Substitutions in an antibody Fv against phosphoenolpyruvate synthase

The target is bacterial phosphoenolpyruvate synthase, possibly a single domain of it: MKLLLKGIPASVGKVSGKARVISLSKESNKLEFGEILVVKITDAQMFVDIMTKAKGLVTDLGGVTSHPAIVSRELGIPCVVATQKATNIIKTGMKIVVDGEKGEVYESD

The starting Fv, with heavy (HC) and light (LC) chains each numbered sequentially: VH: EVQLVQSGPELKKPGASVKVSCKASGYTFTTGRMNWVRQAPGQGLEWMGWINTRNFETTYADDFKGRFVFSLDTSVSTAYLQISSLKAEDTAVYYCERRLLGSNWGQGTLVTVSS VL: DIQVTQSPSSLSASVGDRVTITCITSTDKLYVVNWYQQKPGKVPKLLISGNSYLQPGVPSRFSGSGSGTDFTLTISSLQPEDVATYYCLQILRLPLTFGQGTKVEIK

Computed backbone of the complex, before any changes:
Amino acid sequence: MKLLLKGIPASVGKVSGKARVISLSKESNKLEFGEILVVKITDAQMFVDIMTKAKGLVTDLGGVTSHPAIVSRELGIPCVVATQKATNIIKTGMKIVVDGEKGEVYESD
Amino acid sequence: EVQLVQSGPELKKPGASVKVSCKASGYTFTTGRMNWVRQAPGQGLEWMGWINTRNFETTYADDFKGRFVFSLDTSVSTAYLQISSLKAEDTAVYYCERRLLGSNWGQGTLVTVSS
Amino acid sequence: DIQVTQSPSSLSASVGDRVTITCITSTDKLYVVNWYQQKPGKVPKLLISGNSYLQPGVPSRFSGSGSGTDFTLTISSLQPEDVATYYCLQILRLPLTFGQGTKVEIK
């Protein structure tokens, strides 16, 4: 595994899966079941799709009390926030590992 | 309305086993994690661990690795705590707890272990 | 291992007093705590999540503050119904860890 990004740990756990990069909140319906959501920031419009589909969450922005951090801890899914450039580096379909305890994101095979 | 209803109190002898149930209602059971929390008489709260209700993965705090087992029956929306080889120091109230859109606690299950 | 230390362990105050309970974690990493109230003979109740987010139905005299390793629960004007034991729980690292509790009484 190769380290792609560091951020702030926001929700404990470690998960691997395919990334889904979303640019606009209205595109959250493109998230498929079991994917890891990669976005600049989350908001209330995205909540239902995150709750029903996401197994992990990675954001460019935010902190430990931001929307993505709160939602991920409530849902029990791993989350790394404040990566700054996850949406630029990670591509939809890429296999990644989210380490929500270390605040790290890896590329996997 | 979200409710967590636990099984009734148990009186056990050392060396026995007990299985505490926690039946959930009012939400989609397979979302999030079910926590288990212990409170010995006159003592504080102890996080025992959790079980992920979607994929069944368990995490135990160090003091609860071994004799304590979390499990689920998703067909009846119920989480279980099983304690084997009971010891007197296992005497406590055991809570199930869920944090999604707030916090919901079971009413607690008193397990008493005495000769 | 993460340690979570509350202070004081107990306190006695008069109705109307300002009460402050602190919760300190053993590392300098950014932590997030929840605050719980347990009235005598009752189940615990979440008061504040995510350091400072007041839960619905909780009186506004309760507030939470802090960041990093130091966190505070404040009761701006203690009421008789606030007699309880208060717990912080750090929720950012495994294992999740309760503080030992702070018992609040009316003198």
């Amino acid at each position: 595994m190769k380290l792609l990004l560091k951020g702030i740990p926001a929700s404990v756990g470690k998960v691997s899966g395919k990334a889904r990069v979303i640019s606009l909140s209205k595109e959250s319906n493109k998230l498929e079941f079991g994917e890891i959501l990669v976005v600049k920031i989350t908001d209330a419009q995205m909540f239902v799709d995150i709750m029903t589909k996401a197994k992990g969450l990675v954001t460019d922005l935010g902190g430990v009390t931001s929307h993505p951090a709160i939602v991920s801890r409530e849902l029990g899914i791993p989350c790394v926030v404040a990566t700054q450039k996850a949406t630029n580096i990670i591509k939809t379909g890429m296999k990644i590992v989210v380490d929500g305890e270390k605040g790290e994101v890896y590329e996997s095979d | 309305e979200v409710q967590l209803v636990q099984s009734g109190p148990e009186l056990k002898k050392p060396g026995a086993s007990v299985k505490v149930s926690c039946k959930a209602s009012g939400y989609t059971f397979t979302t999030g994690r079910m926590n288990w929390v212990r409170q010995a008489p006159g003592q504080g709260l102890e996080w025992m661990g959790w079980i992920n209700t979607r994929n069944f993965e368990t995490t135990y705090a160090d003091d609860f690795k071994g004799r304590f087992v979390f499990s689920l029956d998703t067909s009846v929306s119920t989480a279980y705590l099983q304690i084997s080889s009971l010891k007197a120091e296992d005497t406590a109230v055991y809570y199930c707890e869920r944090r999604l859109l707030g916090s919901n606690w079971g009413q607690g299950t008193l397990v008493t272990v005495s000769s | 291992d993460i340690q979570v230390t509350q202070s004081p362990s107990s306190l006695s105050a008069s109705v109307g007093d300002r009460v402050t309970i602190t919760c300190i974690t053993s590392t300098d990493k950014l932590y997030v705590v929840n605050w719980y109230q347990q009235k005598p003979g009752k189940v615990p109740k979440l008061l504040i999540s995510g350091n400072s987010y007041l839960q619905p139905g909780v009186p506004s005299r309760f507030s939470g503050s802090g960041s990093g390793t130091d966190f505070t629960l404040t009761i701006s004007s203690l009421q008789p119904e606030d007699v309880a034991t208060y717990y912080c729980l750090q929720i950012l690292r495994l294992p999740l860890t309760f503080g030992q509790g702070t018992k609040v009484e009316i003198k």

All structures and changes in binding described here come from a computational model, and none is measured.

Round 1 tries HC R54->E / LC L92->P / LC R93->Q, and the variant is predicted to bind more weakly. In the starting design, HC R54 and LC R93 hydrogen bond to the backbone of target A54 and E101 respectively, while LC L92 rests on target A10. The variant cannot be placed reliably. Glutamate cannot replace arginine as a hydrogen bond donor, and proline restricts a loop, but neither effect is isolated. The starting design remains the parent sequence.

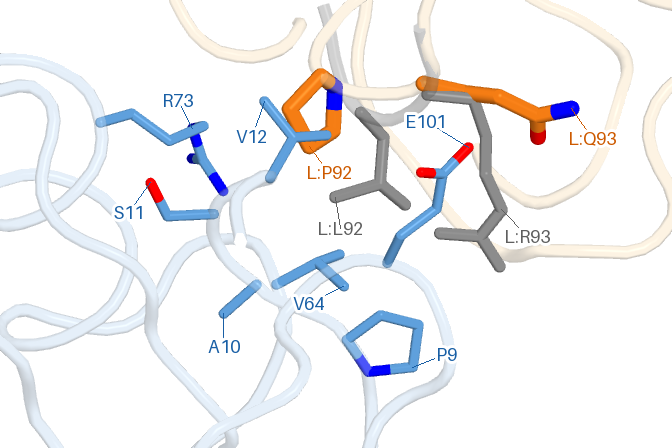
LC L92->P / LC R93->Q, overlaid on the earlier pose near target A10 and E101, with old side chains gray, new ones orange and target residues blue. Here and below, any dashes link polar atoms that lie close in one sampled model; a bond that most other predictions lack is treated as absent in the text.

With LC L30->E / LC Y53->N in round 2, predicted binding is improved. Neither original residue has a consistent contact with the target. Now LC E30, in CDR-L1, lies against target V64, and LC N53, in CDR-L2, grazes target I70. Glutamate may suit this spot because its methylene groups can meet a valine while its charge stays solvated, though either substitution could supply the gain. Both enter the parent sequence.

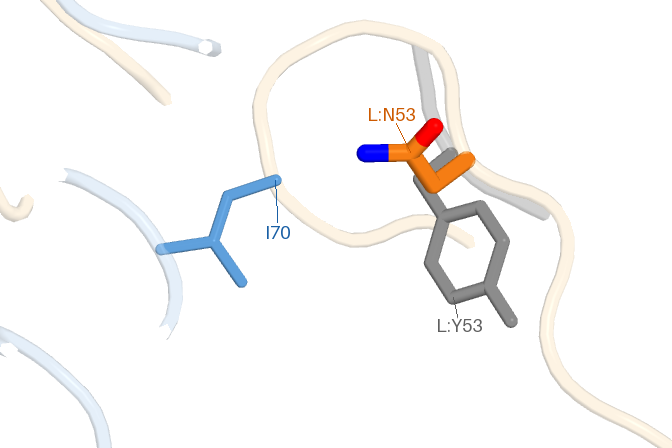
LC Y53->N beside target I70.

Round 3 makes HC T31->I, which is predicted to be advantageous. The threonine in CDR-H1 has no lasting partner, whereas isoleucine settles against target M51. Exchanging a hydroxyl for a larger hydrocarbon branch plausibly lets this position bury nonpolar surface against the methionine. The substitution is kept.

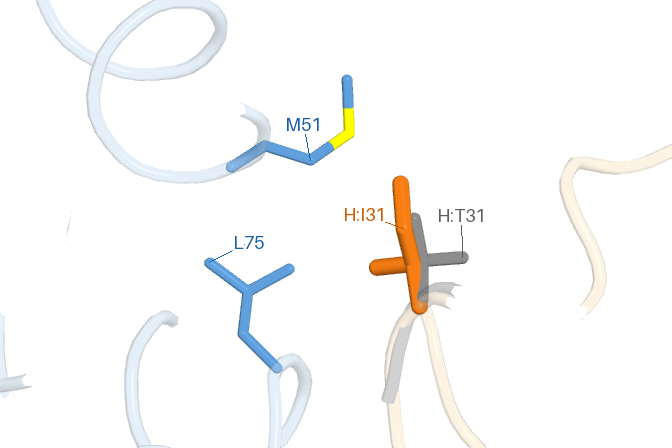
HC T31->I with target M51 and L75.

In round 4, LC L92->T is predicted to bind much worse. The CDR-L3 leucine contacts target A10 and V64, and the shorter, more polar threonine holds neither. Further away, HC R54 loses a hydrogen bond to the target M51 backbone, and HC L100 comes off target E74. In this background, the leucine seems to help seat both chains. The parent sequence stays as it is.

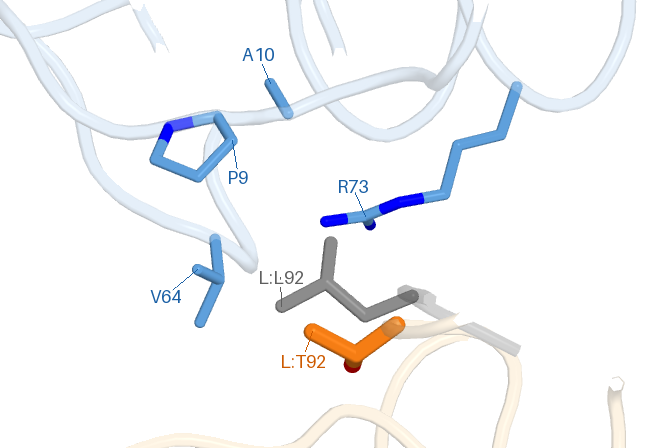
LC L92->T among target P9, A10, V64 and R73.

Round 5 tests LC L92->T / LC R93->Y, and predicted binding is reduced. LC T92 again lacks the contact with target A10, but now keeps target V64 and hydrogen bonds through its own backbone to target R73. LC position 93 exchanges glancing contacts with target P9 and V12 for one with target V64. The penalty is milder than for threonine alone, suggesting that tyrosine partly compensates. The pair is dropped.

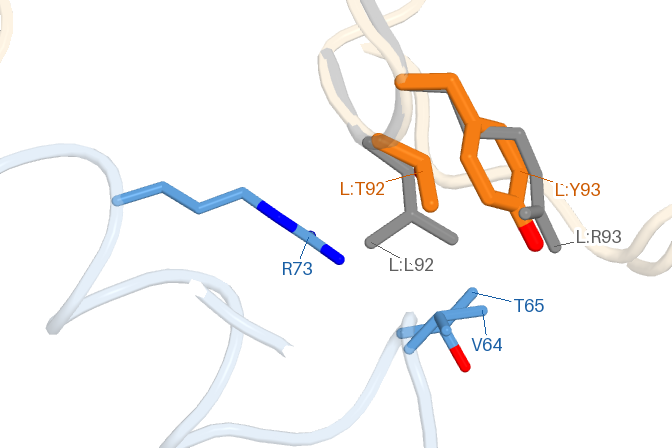
LC L92->T / LC R93->Y near target V64, T65 and R73, with the old binder overlaid on the new pose.

Round 6 combines HC G32->V / LC L92->T / LC L96->Q and is superior by the score. Local contacts explain little: HC V32 brushes target E74 and L75 as glycine does, LC T92 retains only target V64, and LC position 96 has no stable contact before or after.

The binder does shift, however. HC I31 moves from target M51 to T52, and HC R33 and HC W50 release target V12. HC R33 gains a hydrogen bond to the target R73 backbone, and its own backbone pairs with that of target E74. One or both accompanying substitutions may favor a seating in which LC L92 is dispensable. All three are carried forward.

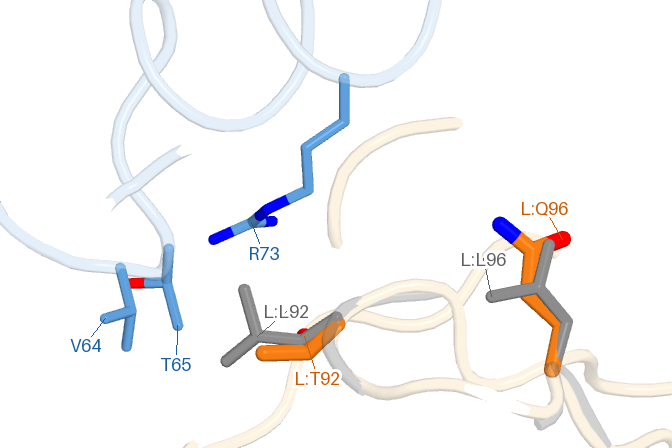
LC L92->T / LC L96->Q near target V64, T65 and R73, with the old binder superimposed on the new pose.

HC R33->N / LC T92->V, in round 7, is predicted to be highly damaging. Besides its hydrogen bonds, HC R33 lies along target E74 and G76; asparagine only skims this stretch. LC V92 gives up target V64 for a faint touch on target R73. Meanwhile HC I31 returns to target M51, and HC L100 leaves target V48 and L75 for F47. Asparagine may be too short to anchor the binder, but the valine could also contribute. Neither is kept.

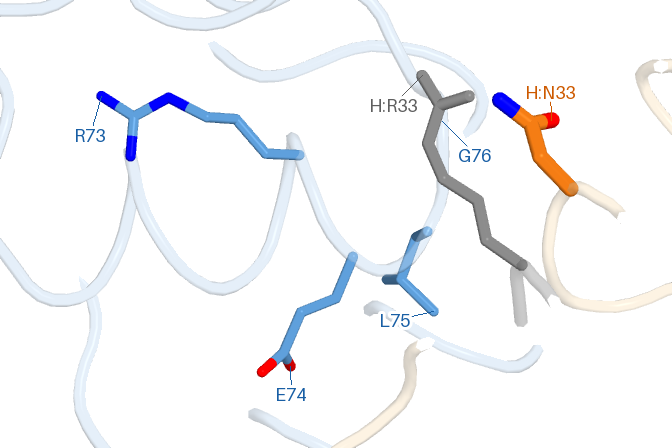
HC R33->N facing target R73, E74, L75 and G76.

Round 8, HC L101->V, is inferior by the score. This CDR-H3 leucine sits against target V71, and its backbone hydrogen bonds to target E74. Valine loses both interactions and just reaches target V48, although HC V32 moves onto target E74. Since both side chains are hydrophobic, the difference probably lies in leucine's extra reach or valine's branching near the backbone. Leucine stays.

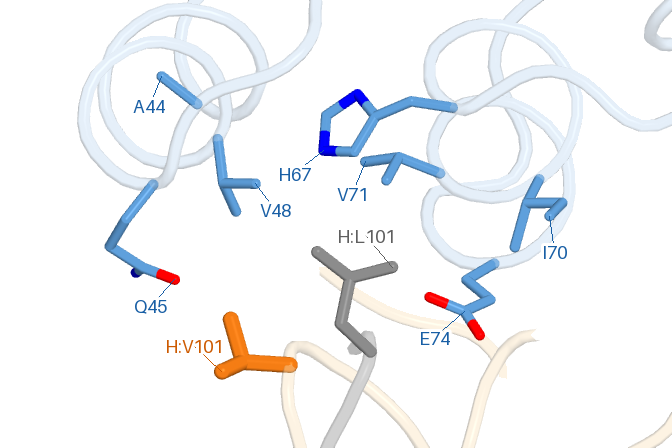
HC L101->V with target residues including V48, H67, V71 and E74.

For HC R54->H / LC Y31->L in round 9, predicted binding is sharply reduced. In the parent sequence, HC R54 in CDR-H2 hydrogen bonds to the target L75 backbone and leans on target I77, while LC Y31 is only marginally in contact with target T65. No dependable complex emerges for the variant. Losing arginine's long donor side chain is the likelier cause, though unproven, and both substitutions are discarded.

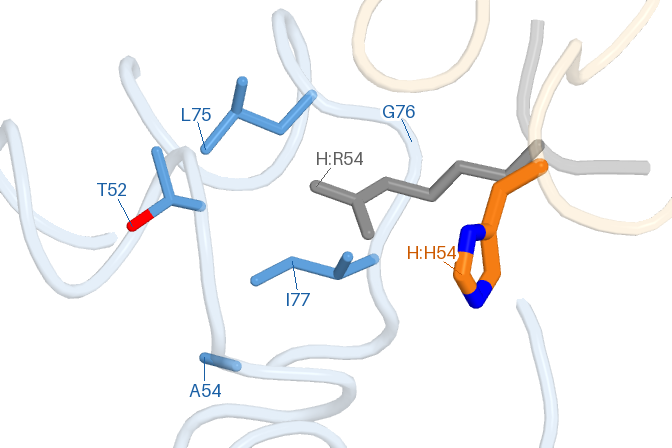
HC R54->H near target A54, L75, G76 and I77.

Round 10 introduces HC R33->T / HC L100->G, and the variant is predicted to bind far more weakly. It removes both the arginine that bonds to the target R73 backbone and the leucine that covers target V48 and L75. The new binding geometry is uncertain, but threonine's short reach and glycine's lack of a side chain would be expected to leave gaps. The parent sequence is retained.

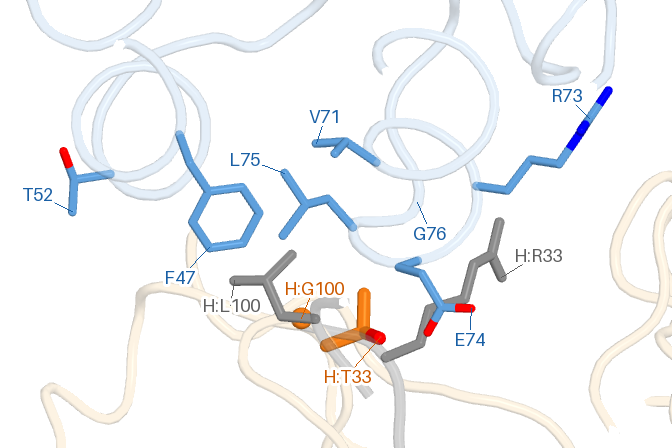
HC R33->T / HC L100->G with target residues including R73, E74, L75 and G76.

In round 11, HC I31->G is far inferior by the score. Isoleucine presses against target T52, whereas glycine makes only light contact with target T52 and L75. A new hydrogen bond from HC R54 to the target T52 backbone does not make up the difference. Isoleucine has now outscored both threonine and glycine, which suggests that nonpolar bulk matters here, and it remains in place.

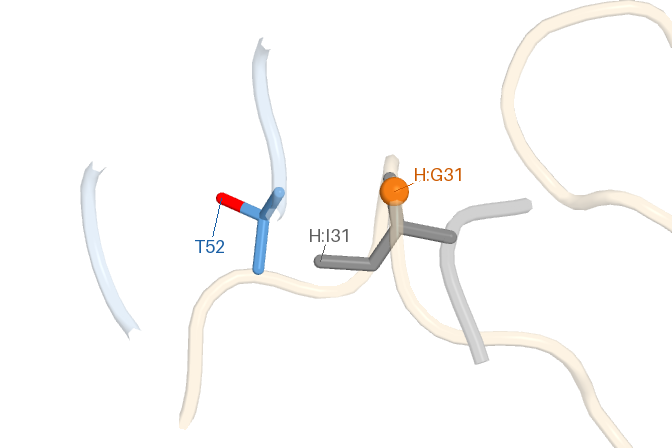
HC I31->G beside target T52.

Round 12 makes HC W50->Y, which is predicted to bind much worse. The CDR-H2 tryptophan lies against target R73, and tyrosine finds no persistent contact. The binder shifts, with HC R33 losing its packing against target E74 and HC R54 letting go of target L75 and I77. The broad indole ring may brace its neighbors in a way the smaller ring cannot. Tryptophan is retained.

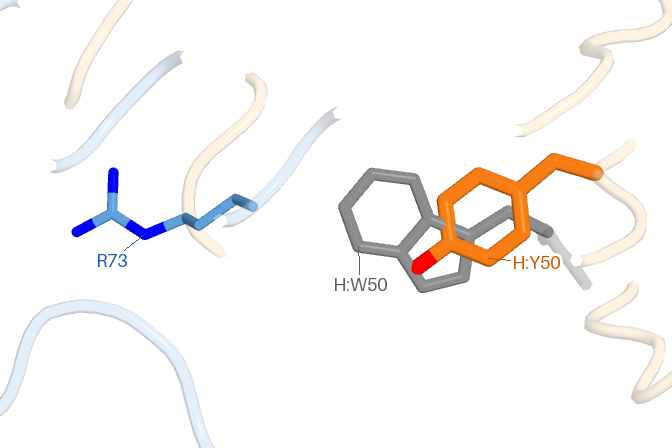
HC W50->Y beside target R73.

With HC W50->E / HC L100->R / LC V32->T in round 13, predicted binding is greatly reduced. All three original residues provide packing: HC W50 with target R73, HC L100 with target V48 and L75, and LC V32 with target T65 and I70. The model cannot settle on a placement, so there is no evidence that HC E50 forms a salt bridge with target R73. Burying charged or polar groups at these sites is probably costly, and the set is rejected.

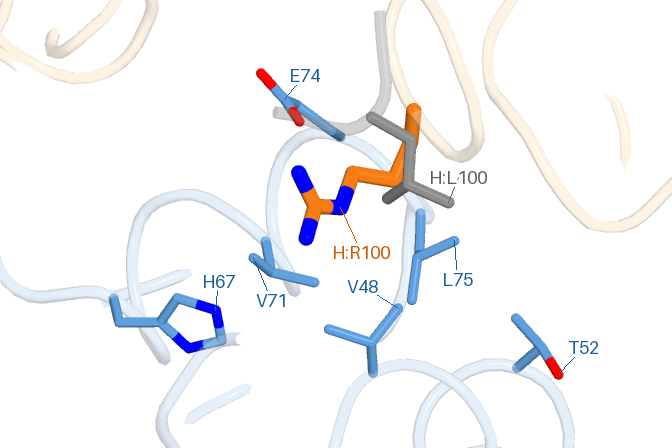
HC L100->R among target residues including V48, T52, E74 and L75.

Round 14 tries HC R99->K / HC L101->V / LC V32->R, a combination predicted to be severely damaging. It alters HC R99, which rests on target E74, repeats the valine of round 8, and puts a long, charged residue where LC V32 meets target T65 and I70. Crowding there is plausible, but without a trustworthy structure the causes cannot be separated. None is carried forward.

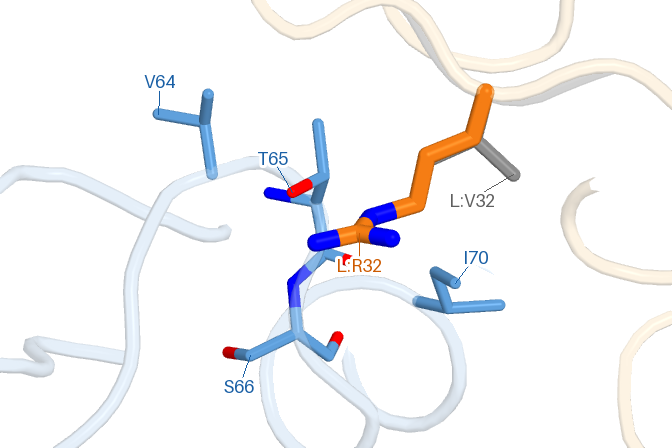
LC V32->R, overlaid on the earlier pose, with target V64, T65, S66 and I70.

Round 15 tries HC T28->N / LC Y31->D / LC R93->Y, and the variant is predicted to bind more tightly. HC position 28 stays clear of the target, LC D31 grazes target T65 as the tyrosine does, and LC Y93 adds a light touch on target V64. The clearest change is at LC E30, which now packs against target T65 and hydrogen bonds to it. The substitutions may act indirectly by positioning that glutamate, and all three join the parent sequence.

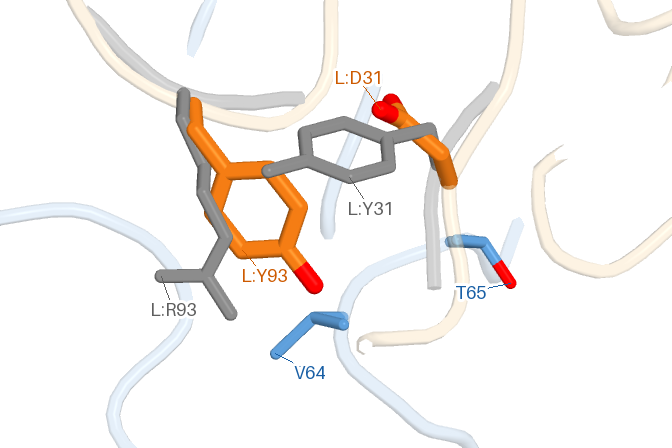
LC Y31->D / LC R93->Y with target V64 and T65.

In round 16, HC L100->K / LC I91->M is predicted to bind far worse. Lysine lies against target T52 in place of the leucine's partners, target V48 and L75. LC I91 fits against target I70, whereas methionine only brushes target I70, R73 and E74. Both changes appear to loosen hydrophobic packing, in unknown shares, and neither is kept.

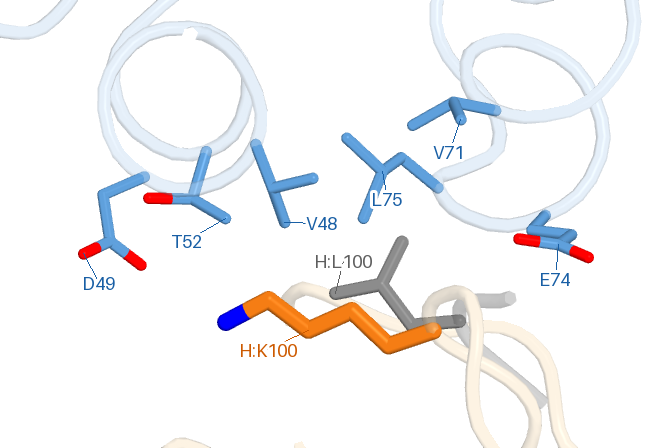
HC L100->K with target residues including V48, D49, T52 and L75.

The best design is the parent sequence from round 15, carrying HC T28->N / HC T31->I / HC G32->V and LC L30->E / LC Y31->D / LC Y53->N / LC L92->T / LC R93->Y / LC L96->Q. It has a confidently modelled interface and is predicted to bind far better than the starting design.

Its sequence is: VH: EVQLVQSGPELKKPGASVKVSCKASGYNFTIVRMNWVRQAPGQGLEWMGWINTRNFETTYADDFKGRFVFSLDTSVSTAYLQISSLKAEDTAVYYCERRLLGSNWGQGTLVTVSS VL: DIQVTQSPSSLSASVGDRVTITCITSTDKEDVVNWYQQKPGKVPKLLISGNSNLQPGVPSRFSGSGSGTDFTLTISSLQPEDVATYYCLQITYLPQTFGQGTKVEIK

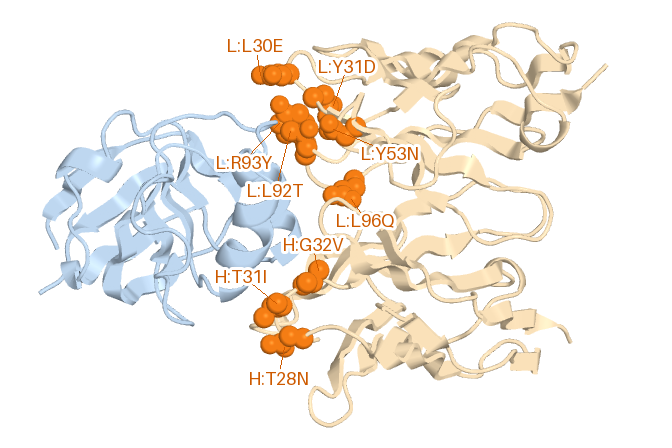
The final complex, with the target pale blue, the binder pale orange and side chains that differ from the start as orange spheres.

The predictions favor a binder that grips target R73 through I77, where a helix runs into a loop and offers backbone hydrogen bonds. Arginines at HC 33 and HC 54 reach that backbone, joined by HC N52 at target G76. HC R99 lies against target E74, and HC 50 favors tryptophan over tyrosine against target R73.

On the helical surfaces, the predictions favor aliphatic side chains with enough reach: HC I31 on target T52, HC L100 on target V48 and L75, HC L101 on target H67 and V71, and LC V32 and LC I91 on target I70. Polar residues fit the nearby loop, with LC E30 at target T65 and LC T92 at target V64, although that threonine enters successfully only alongside HC V32 and LC Q96. The changes to avoid, by these predictions, are shrinking HC I31, HC W50 or HC L101 and, on the less direct evidence of combined substitutions, replacing the backbone-binding HC arginines or putting charge into the hydrophobic contacts.